The target is a Sel1 repeat family protein from Skeletonema marinoi.

Target sequence: MKATARSAACRLLEEAAIAGHPQARYNLAGYEWRNERFDRAVKHWIIAANLGYDDSIQRLKESYKDGLVSKEDFAGALRAHQAAIDATKSPQREAAEKYLAKNAHRIIYN

Starting binder: KISLKNAIRILLRFLKAGEYKTKEEIRKSIKRIARYISKGDAEKIMKIVDKYGDDIEKLIKELEKFYKEVEKEE

Computed backbone of the complex, before any changes:
Amino acid sequence: MKATARSAACRLLEEAAIAGHPQARYNLAGYEWRNERFDRAVKHWIIAANLGYDDSIQRLKESYKDGLVSKEDFAGALRAHQAAIDATKSPQREAAEKYLAKNAHRIIYN
Amino acid sequence: KISLKNAIRILLRFLKAGEYKTKEEIRKSIKRIARYISKGDAEKIMKIVDKYGDDIEKLIKELEKFYKEVEKEE
């Protein structure tokens, strides 16, 4: 679904992305993609990957296949993503473990 | 710039995701995508959309057929 106008939610997403929130950066890339601004989308996916966001890697792989990101940029994003993961391993592992603990009711989002 | 084959693949992903309700929406999308492909390639895609775009399911089938033809030539 394409956005027809900028919204307050879009502005908040941009502010969070500038502040370095990985998921906000990833979602901003999705917004740019749905508006056929593929070059901007790829730039934001790369930034999200550099911040350790896993889903951006799959988007970049698809974009590499489409010819929208170079082999060098894709390889660089993979290395930066791994480095970011390694730098935050303990906090991310603990957070993921708590999220997967099924005694708590799962959060349902679309 | 991306290849004609890759442009068709991107358009098919949008169509299959249900992003378009009308032929005119599809035409506008192709005009935006045209920044990433040659003018000649954009015209080839637009010709198919003009002919079949009133029936999204048929347009998808015709674009898949075109994709296979382009793939053979590469």
């Amino acid at each position: 679904m394409k956005a027809t106008a900028r919204s307050a939610a879009c502005r908040l997403l941009e502010e969070a992305a500038i502040a370095g929130h990985p998921q906000a950066r990833y979602n901003l890339a999705g917004y740019e993609w749905r508006n056929e601004r593929f070059d901007r989308a790829v730039k934001h996916w790369i930034i999200a990957a550099n911040l350790g966001y896993d889903d951006s890697i799959q988007r970049l792989k698809e974009s590499y296949k489409d010819g929208l990101v170079s082999k060098e940029d894709f390889a660089g994003a993979l290395r930066a993503h791994q480095a970011a993961i390694d730098a935050t391993k303990s906090p991310q592992r603990e957070a993921a473990e708590k999220y997967l603990a099924k005694n708590a009711h799962r959060i349902i989002y679309n | 710039k991306i290849s004609l084959k890759n442009a068709i693949r991107i358009l098919l992903r949008f169509l299959k995701a249900g992003e378009y309700k009308t032929k005119e929406e599809i035409r506008k999308s192709i005009k935006r995508i045209a920044r990433y492909i040659s003018k000649g390639d954009a015209e080839k895609i637009m010709k198919i959309v003009d002919k079949y775009g009133d029936d999204i399911e048929k347009l998808i089938k015709e674009l898949e057929k075109f994709y296979k033809e382009v793939e053979k030539e590469e």

Every structure and binding outcome here is a computer prediction, not a measurement.

The first mutant, E19F/Y20E, comes out far behind the starting binder in the prediction. Both positions lie in a binder loop, where E19 grazes the target's K2 and Y20 grazes its K2 and E36. The mutant cannot be placed reliably on the target. A new negative charge near E36 may be unwelcome, but its effect cannot be separated from that of the phenylalanine. The starting binder remains the parent, the design on which the next swap is made.

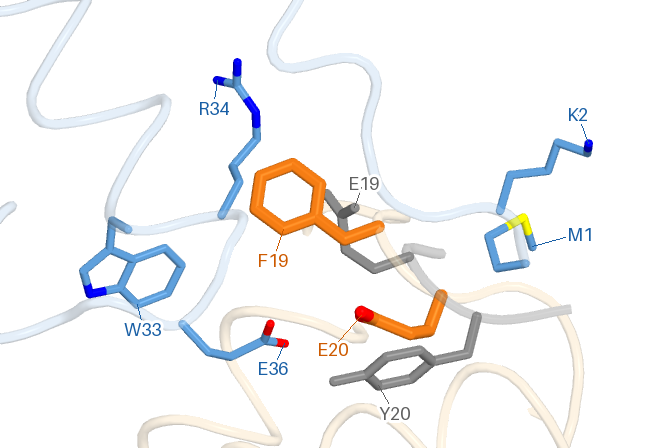
E19F/Y20E near the target's K2, R34 and E36, with old side chains in gray, new ones in orange and target residues in blue. In every panel, a dashed line is a polar contact in that particular model; the text goes by what most predictions agree on, which may be fewer bonds.

R13E, in the binder's first helix, also lands far behind in the prediction. The parent's arginine forms a salt bridge with the target's D66, and with glutamate there, no convincing complex emerges. The likely reason is that an attraction between opposite charges has become a repulsion between two acids.

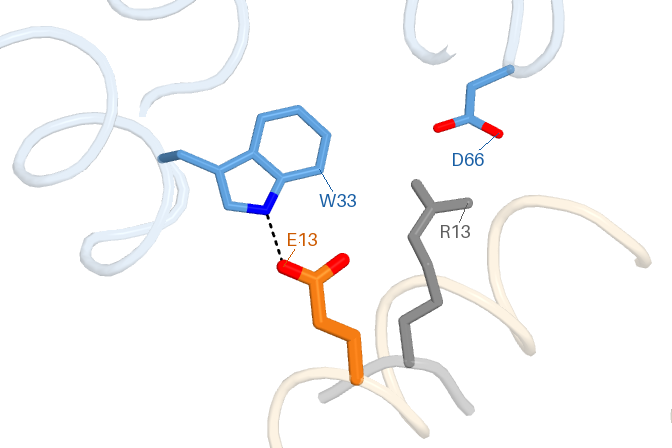
R13E beside the target's W33 and D66.

With E19I alone, the prediction puts the mutant far behind the parent. The loop glutamate only brushes the target's K2, yet replacing it with isoleucine leaves the binder without a dependable binding position. So slight a contact does not explain so large a loss.

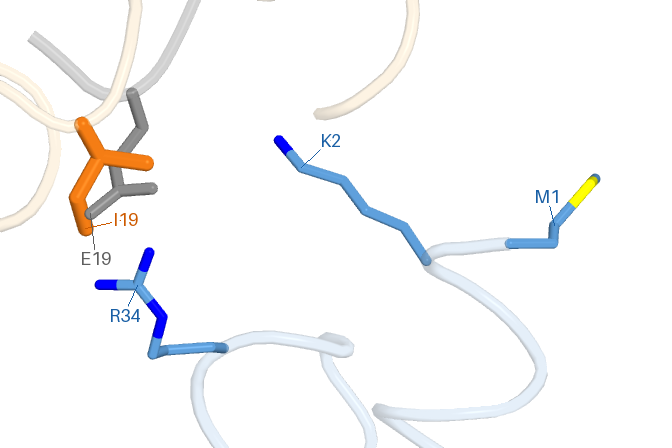
E19I with the target's M1, K2 and R34.

I10P/F14L falls far behind in the prediction. In the parent's first helix, I10 rests against the target's F38 and D66, and F14 against its W33, R34 and F38. How the mutant would sit is uncertain. Proline lacks the backbone hydrogen that a helix uses for hydrogen bonding, which makes it a natural suspect, though the smaller leucine could contribute too.

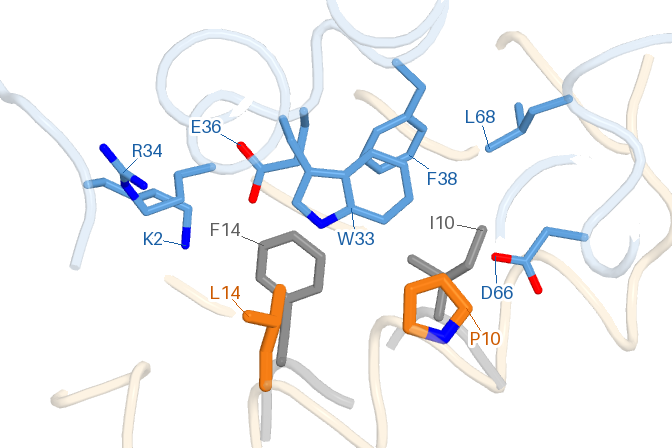
I10P/F14L laid onto the parent's pose, with target residues including W33, R34, F38 and D66.

Y36W, in the binder's second helix, comes out far behind in predicted binding. The tyrosine lies against the target's F38 and D39, hydrogen bonds to the backbone of both, and also bonds to the D39 side chain. Tryptophan is still aromatic, but it is bulkier and has no hydroxyl, which may be why the mutant finds no clear fit.

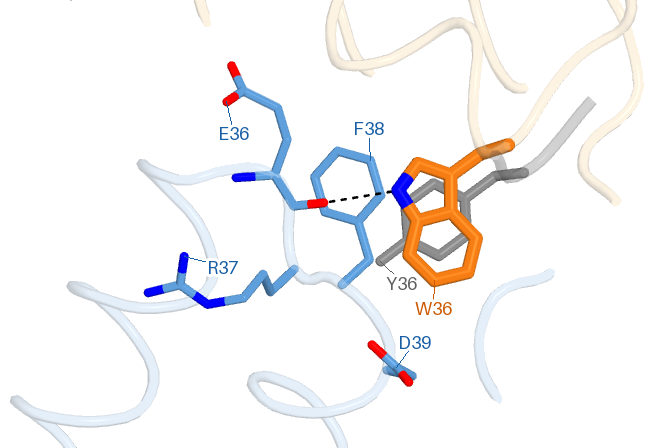
Y36W beside the target's E36, R37, F38 and D39.

Y36Q likewise leaves the binder far behind the parent in the prediction, with no trustworthy placement. Glutamine can donate and accept hydrogen bonds, but it is shorter than tyrosine and has no ring to lay against the target's F38. Polarity alone does not seem to be enough here.

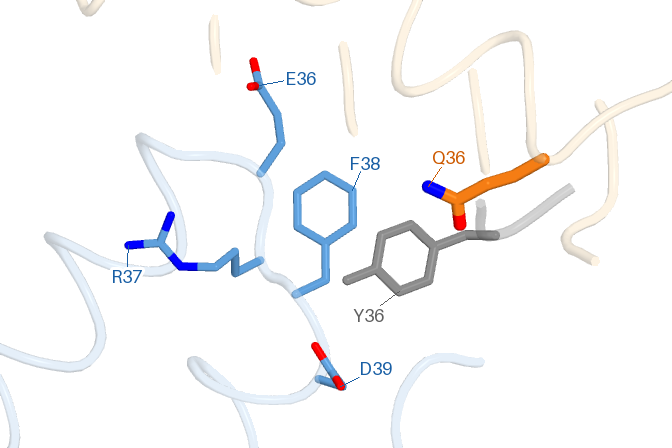
Y36Q with the target's E36, R37, F38 and D39.

The prediction places R9E far behind. From the binder's first helix, R9 makes a salt bridge with the target's D66 and a hydrogen bond to the backbone of its K65. The mutant has no well-defined complex to inspect, but the result echoes R13E and suggests that acids are poorly tolerated opposite D66.

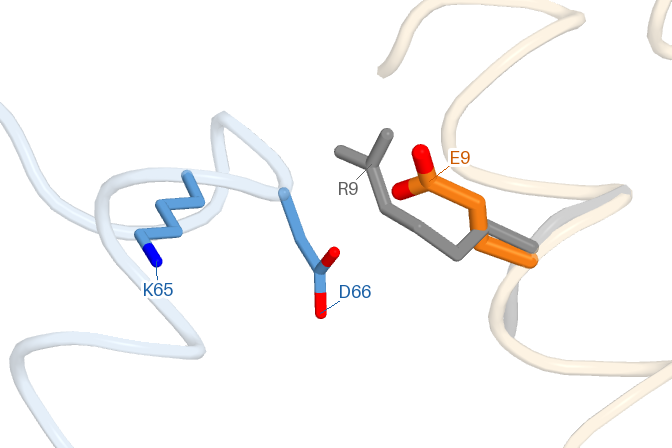
R9E laid onto the parent's pose, next to the target's K65 and D66.

F14M/Y20K comes out far ahead in the prediction. In the binder's loop, Y20 only skimmed the target's K2 and E36, whereas K20 forms a salt bridge with E36 and a hydrogen bond to the backbone of the target's R34. In the first helix, M14 keeps the phenylalanine's contacts with the target's W33 and F38 and trades R34 for E36.

Other binder residues adjust: I10 now packs against the target's W33, E19 against its R34 and S29 against its E36, while Y36 stops packing against its D39. The lysine's charge pairing and the methionine's flexibility are both plausible contributors, and neither swap is tested alone. This mutant becomes the parent.

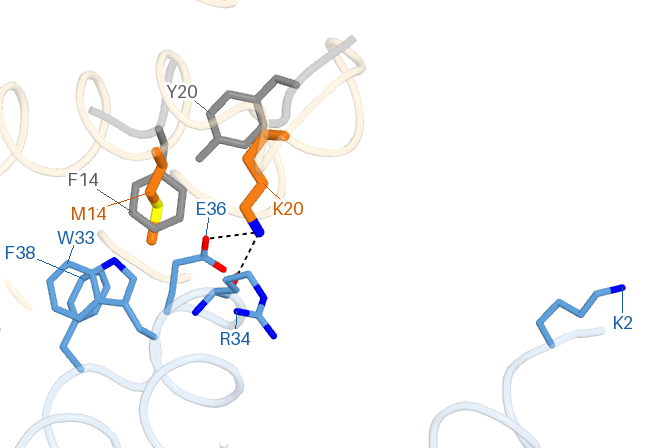
F14M/Y20K among the target's K2, W33, R34, E36 and F38.

On the new parent, I10V/R13H ends up far behind in the prediction. The binder's I10 had been touching the target's W33, F38 and D66, with R13 forming its salt bridge to D66, and the mutant cannot be positioned with any certainty. Valine offers less nonpolar surface, and histidine is shorter than arginine and mostly uncharged, so either swap could loosen the first helix's hold.

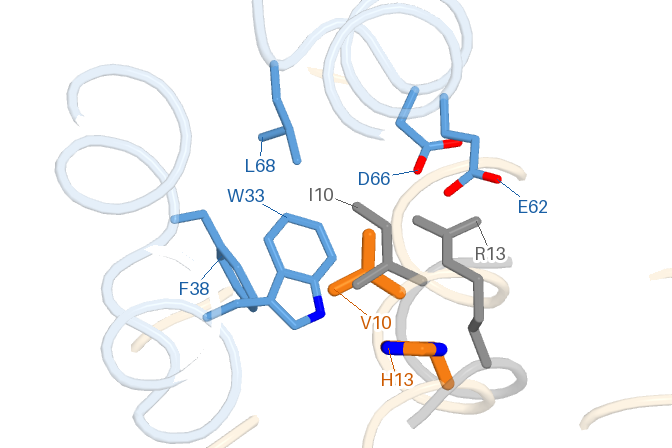
I10V/R13H with target residues including W33, F38 and D66.

Y36W, tried again on this parent, comes out behind in the prediction. This time there is a complex to examine: the tryptophan lies against the target's F38, D39 and L68, but the tyrosine's hydrogen bonds to the F38 backbone and to D39 are gone. Broader packing apparently does not make up for those polar links.

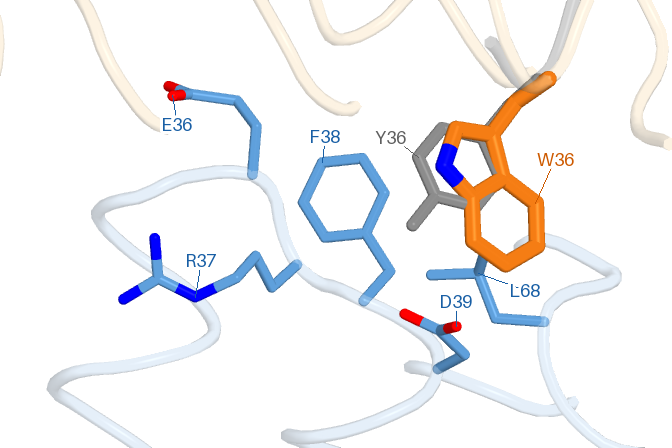
Y36W near the target's F38, D39 and L68.

I33M comes out about level with the parent in the prediction. In the binder's second helix, isoleucine contacts the target's E36 and F38, while methionine contacts only F38. The position seems to have some latitude when a nonpolar side chain still meets that ring. The swap is not carried forward.

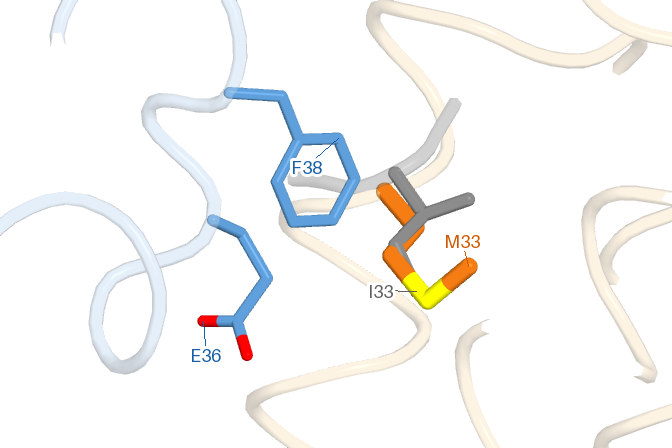
I33M beside the target's E36 and F38.

E19I, now made alongside M14 and K20, moves ahead of the parent in the prediction. Glutamate and isoleucine both lean on the target's R34, so a change of partner does not account for the gain. Isoleucine may simply sit better against the nonpolar stretch of the arginine side chain.

The same swap was far behind on the starting binder, where position 19 had only a glancing contact with the target's K2. What a swap is worth can depend on the residues around it. The parent now carries F14M/E19I/Y20K.

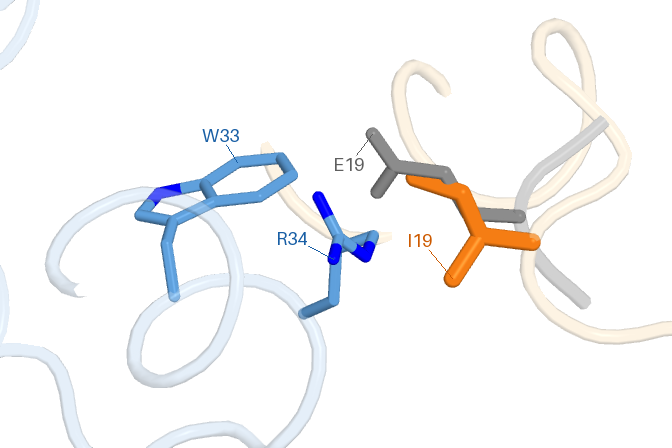
E19I next to the target's W33 and R34.

Predicted binding for I2Q/R32L is far behind that of this parent. Near the binder's N-terminus, I2 had rested on the target's G67 and L68, and glutamine finds no lasting contact. In the second helix, R32 had packed against the target's E36 and formed a salt bridge with it, while leucine hardly reaches it.

The changes spread. The binder's M14 loses the target's W33 and F38, and I19 loses its R34, although binder residues R9, I10 and R13 gain packing against the target's D66, L68 and E62, respectively. This suggests a shifted interface, for which either swap could be responsible.

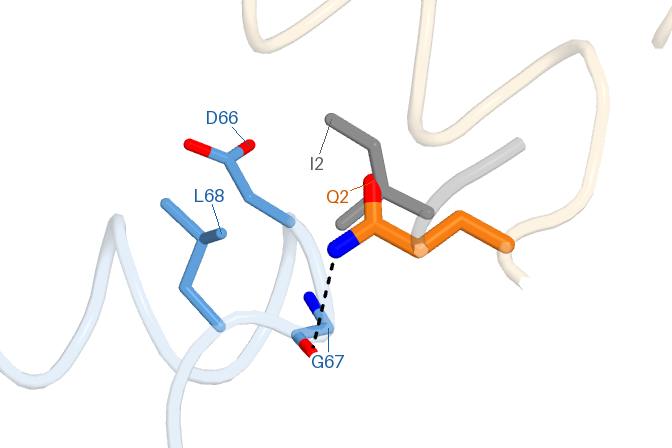
I2Q with the target's D66, G67 and L68.

R13Q/Y36W falls behind in the prediction. The binder's Q13 still touches the target's W33, as R13 does in this parent, but the salt bridge to the target's D66 disappears. Tryptophan again lies against the target's F38, D39 and L68 without the tyrosine's hydrogen bonds. Y36W was already unfavorable by itself on earlier parents, so the glutamine's share of the loss is unclear.

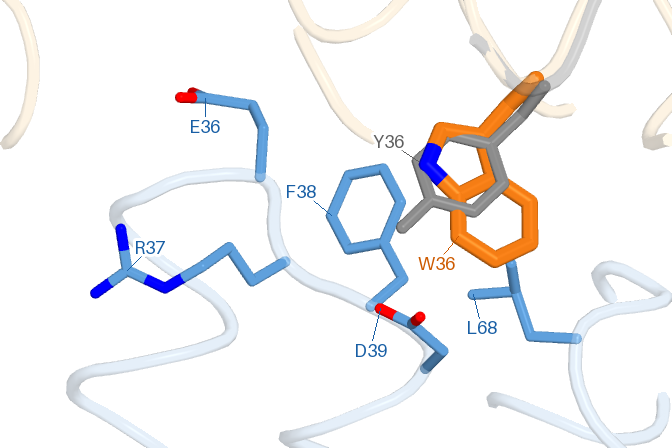
Y36W among target residues including F38, D39 and L68.

The prediction puts L11F, in the binder's first helix, behind the parent. Neither leucine nor phenylalanine makes a consistent contact with the target, so the interface offers no direct explanation. The larger ring might disturb the binder's own packing.

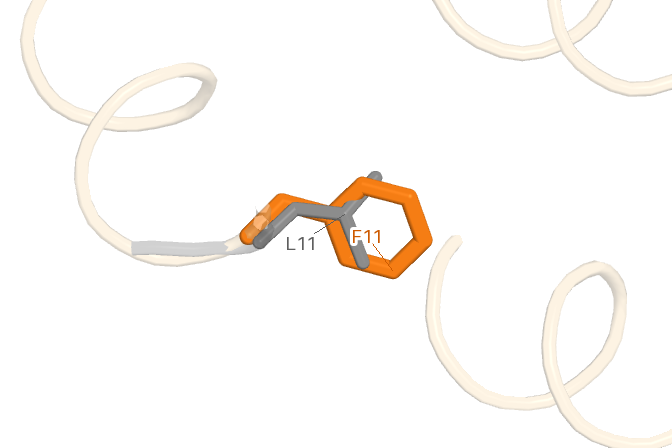
L11F, with no target residue close enough to be drawn.

R9K/S29D comes out far behind in the prediction and yields no reliable complex. In the parent, R9 pairs with the target's D66, and S29, in the second helix, hydrogen bonds to the target's E36. Lysine keeps the positive charge but changes its reach and geometry, while aspartate brings a negative charge next to E36. Repulsion is a plausible cause, though the lysine cannot be ruled out.

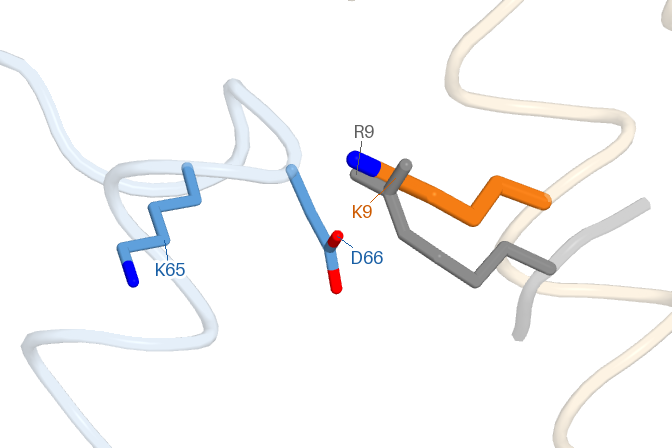
R9K beside the target's K65 and D66.

With K20H/Y36F, the binder lands behind the parent in the prediction. H20 hydrogen bonds to the target's E36, but lacks the lysine's salt bridge and its bond to the target's R34 backbone. F36 keeps a ring against the target's F38 but, having no hydroxyl, loses the hydrogen bonds to the F38 backbone and to D39. Both swaps give up polar interactions, and both may carry a cost.

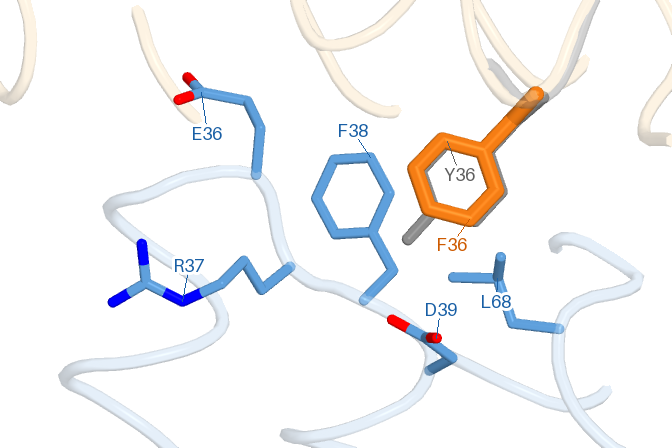
Y36F near the target's F38, D39 and L68.

The best design overall is F14M/E19I/Y20K, which comes out far ahead of the starting binder in the prediction and has a confidently modelled interface.

Final binder: KISLKNAIRILLRMLKAGIKKTKEEIRKSIKRIARYISKGDAEKIMKIVDKYGDDIEKLIKELEKFYKEVEKEE

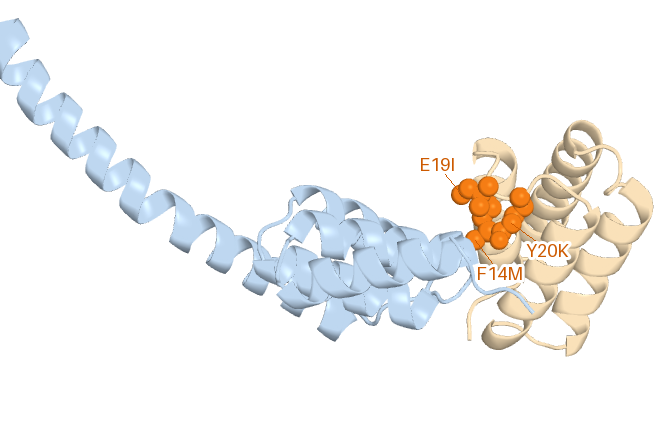
The whole final complex, with the target in pale blue, the binder in pale orange and the side chains that differ from the start as orange spheres.

Against this target, the predictions favor a binder that covers the aromatic patch at W33 and F38 with nonpolar side chains and meets the nearby acids with positive charges or hydrogen bond donors. The binder's I10, M14 and I33 supply that cover, with methionine doing about as well at position 33. Its I2 adds packing against the target's G67 and L68, and isoleucine at position 19, against the target's R34, is favored once M14 and K20 are present.

Among the target's acids, D66 is best met by arginines at binder positions 9 and 13, with N6, which is never varied, bonding to its backbone. The target's E36 takes salt bridges from the binder's K20 and R32 and a hydrogen bond from S29, though the evidence for these positions comes from paired swaps. At binder position 36 the preference is tyrosine, which both packs against the target's F38 and hydrogen bonds to the F38 backbone and to D39.

The predictions argue against acids facing the target's D66, and probably its E36, and against trading the binder's salt bridges or tyrosine hydroxyl for nonpolar contact. They also favor leaving the first helix without extra bulk at position 11 and, most likely, without a proline.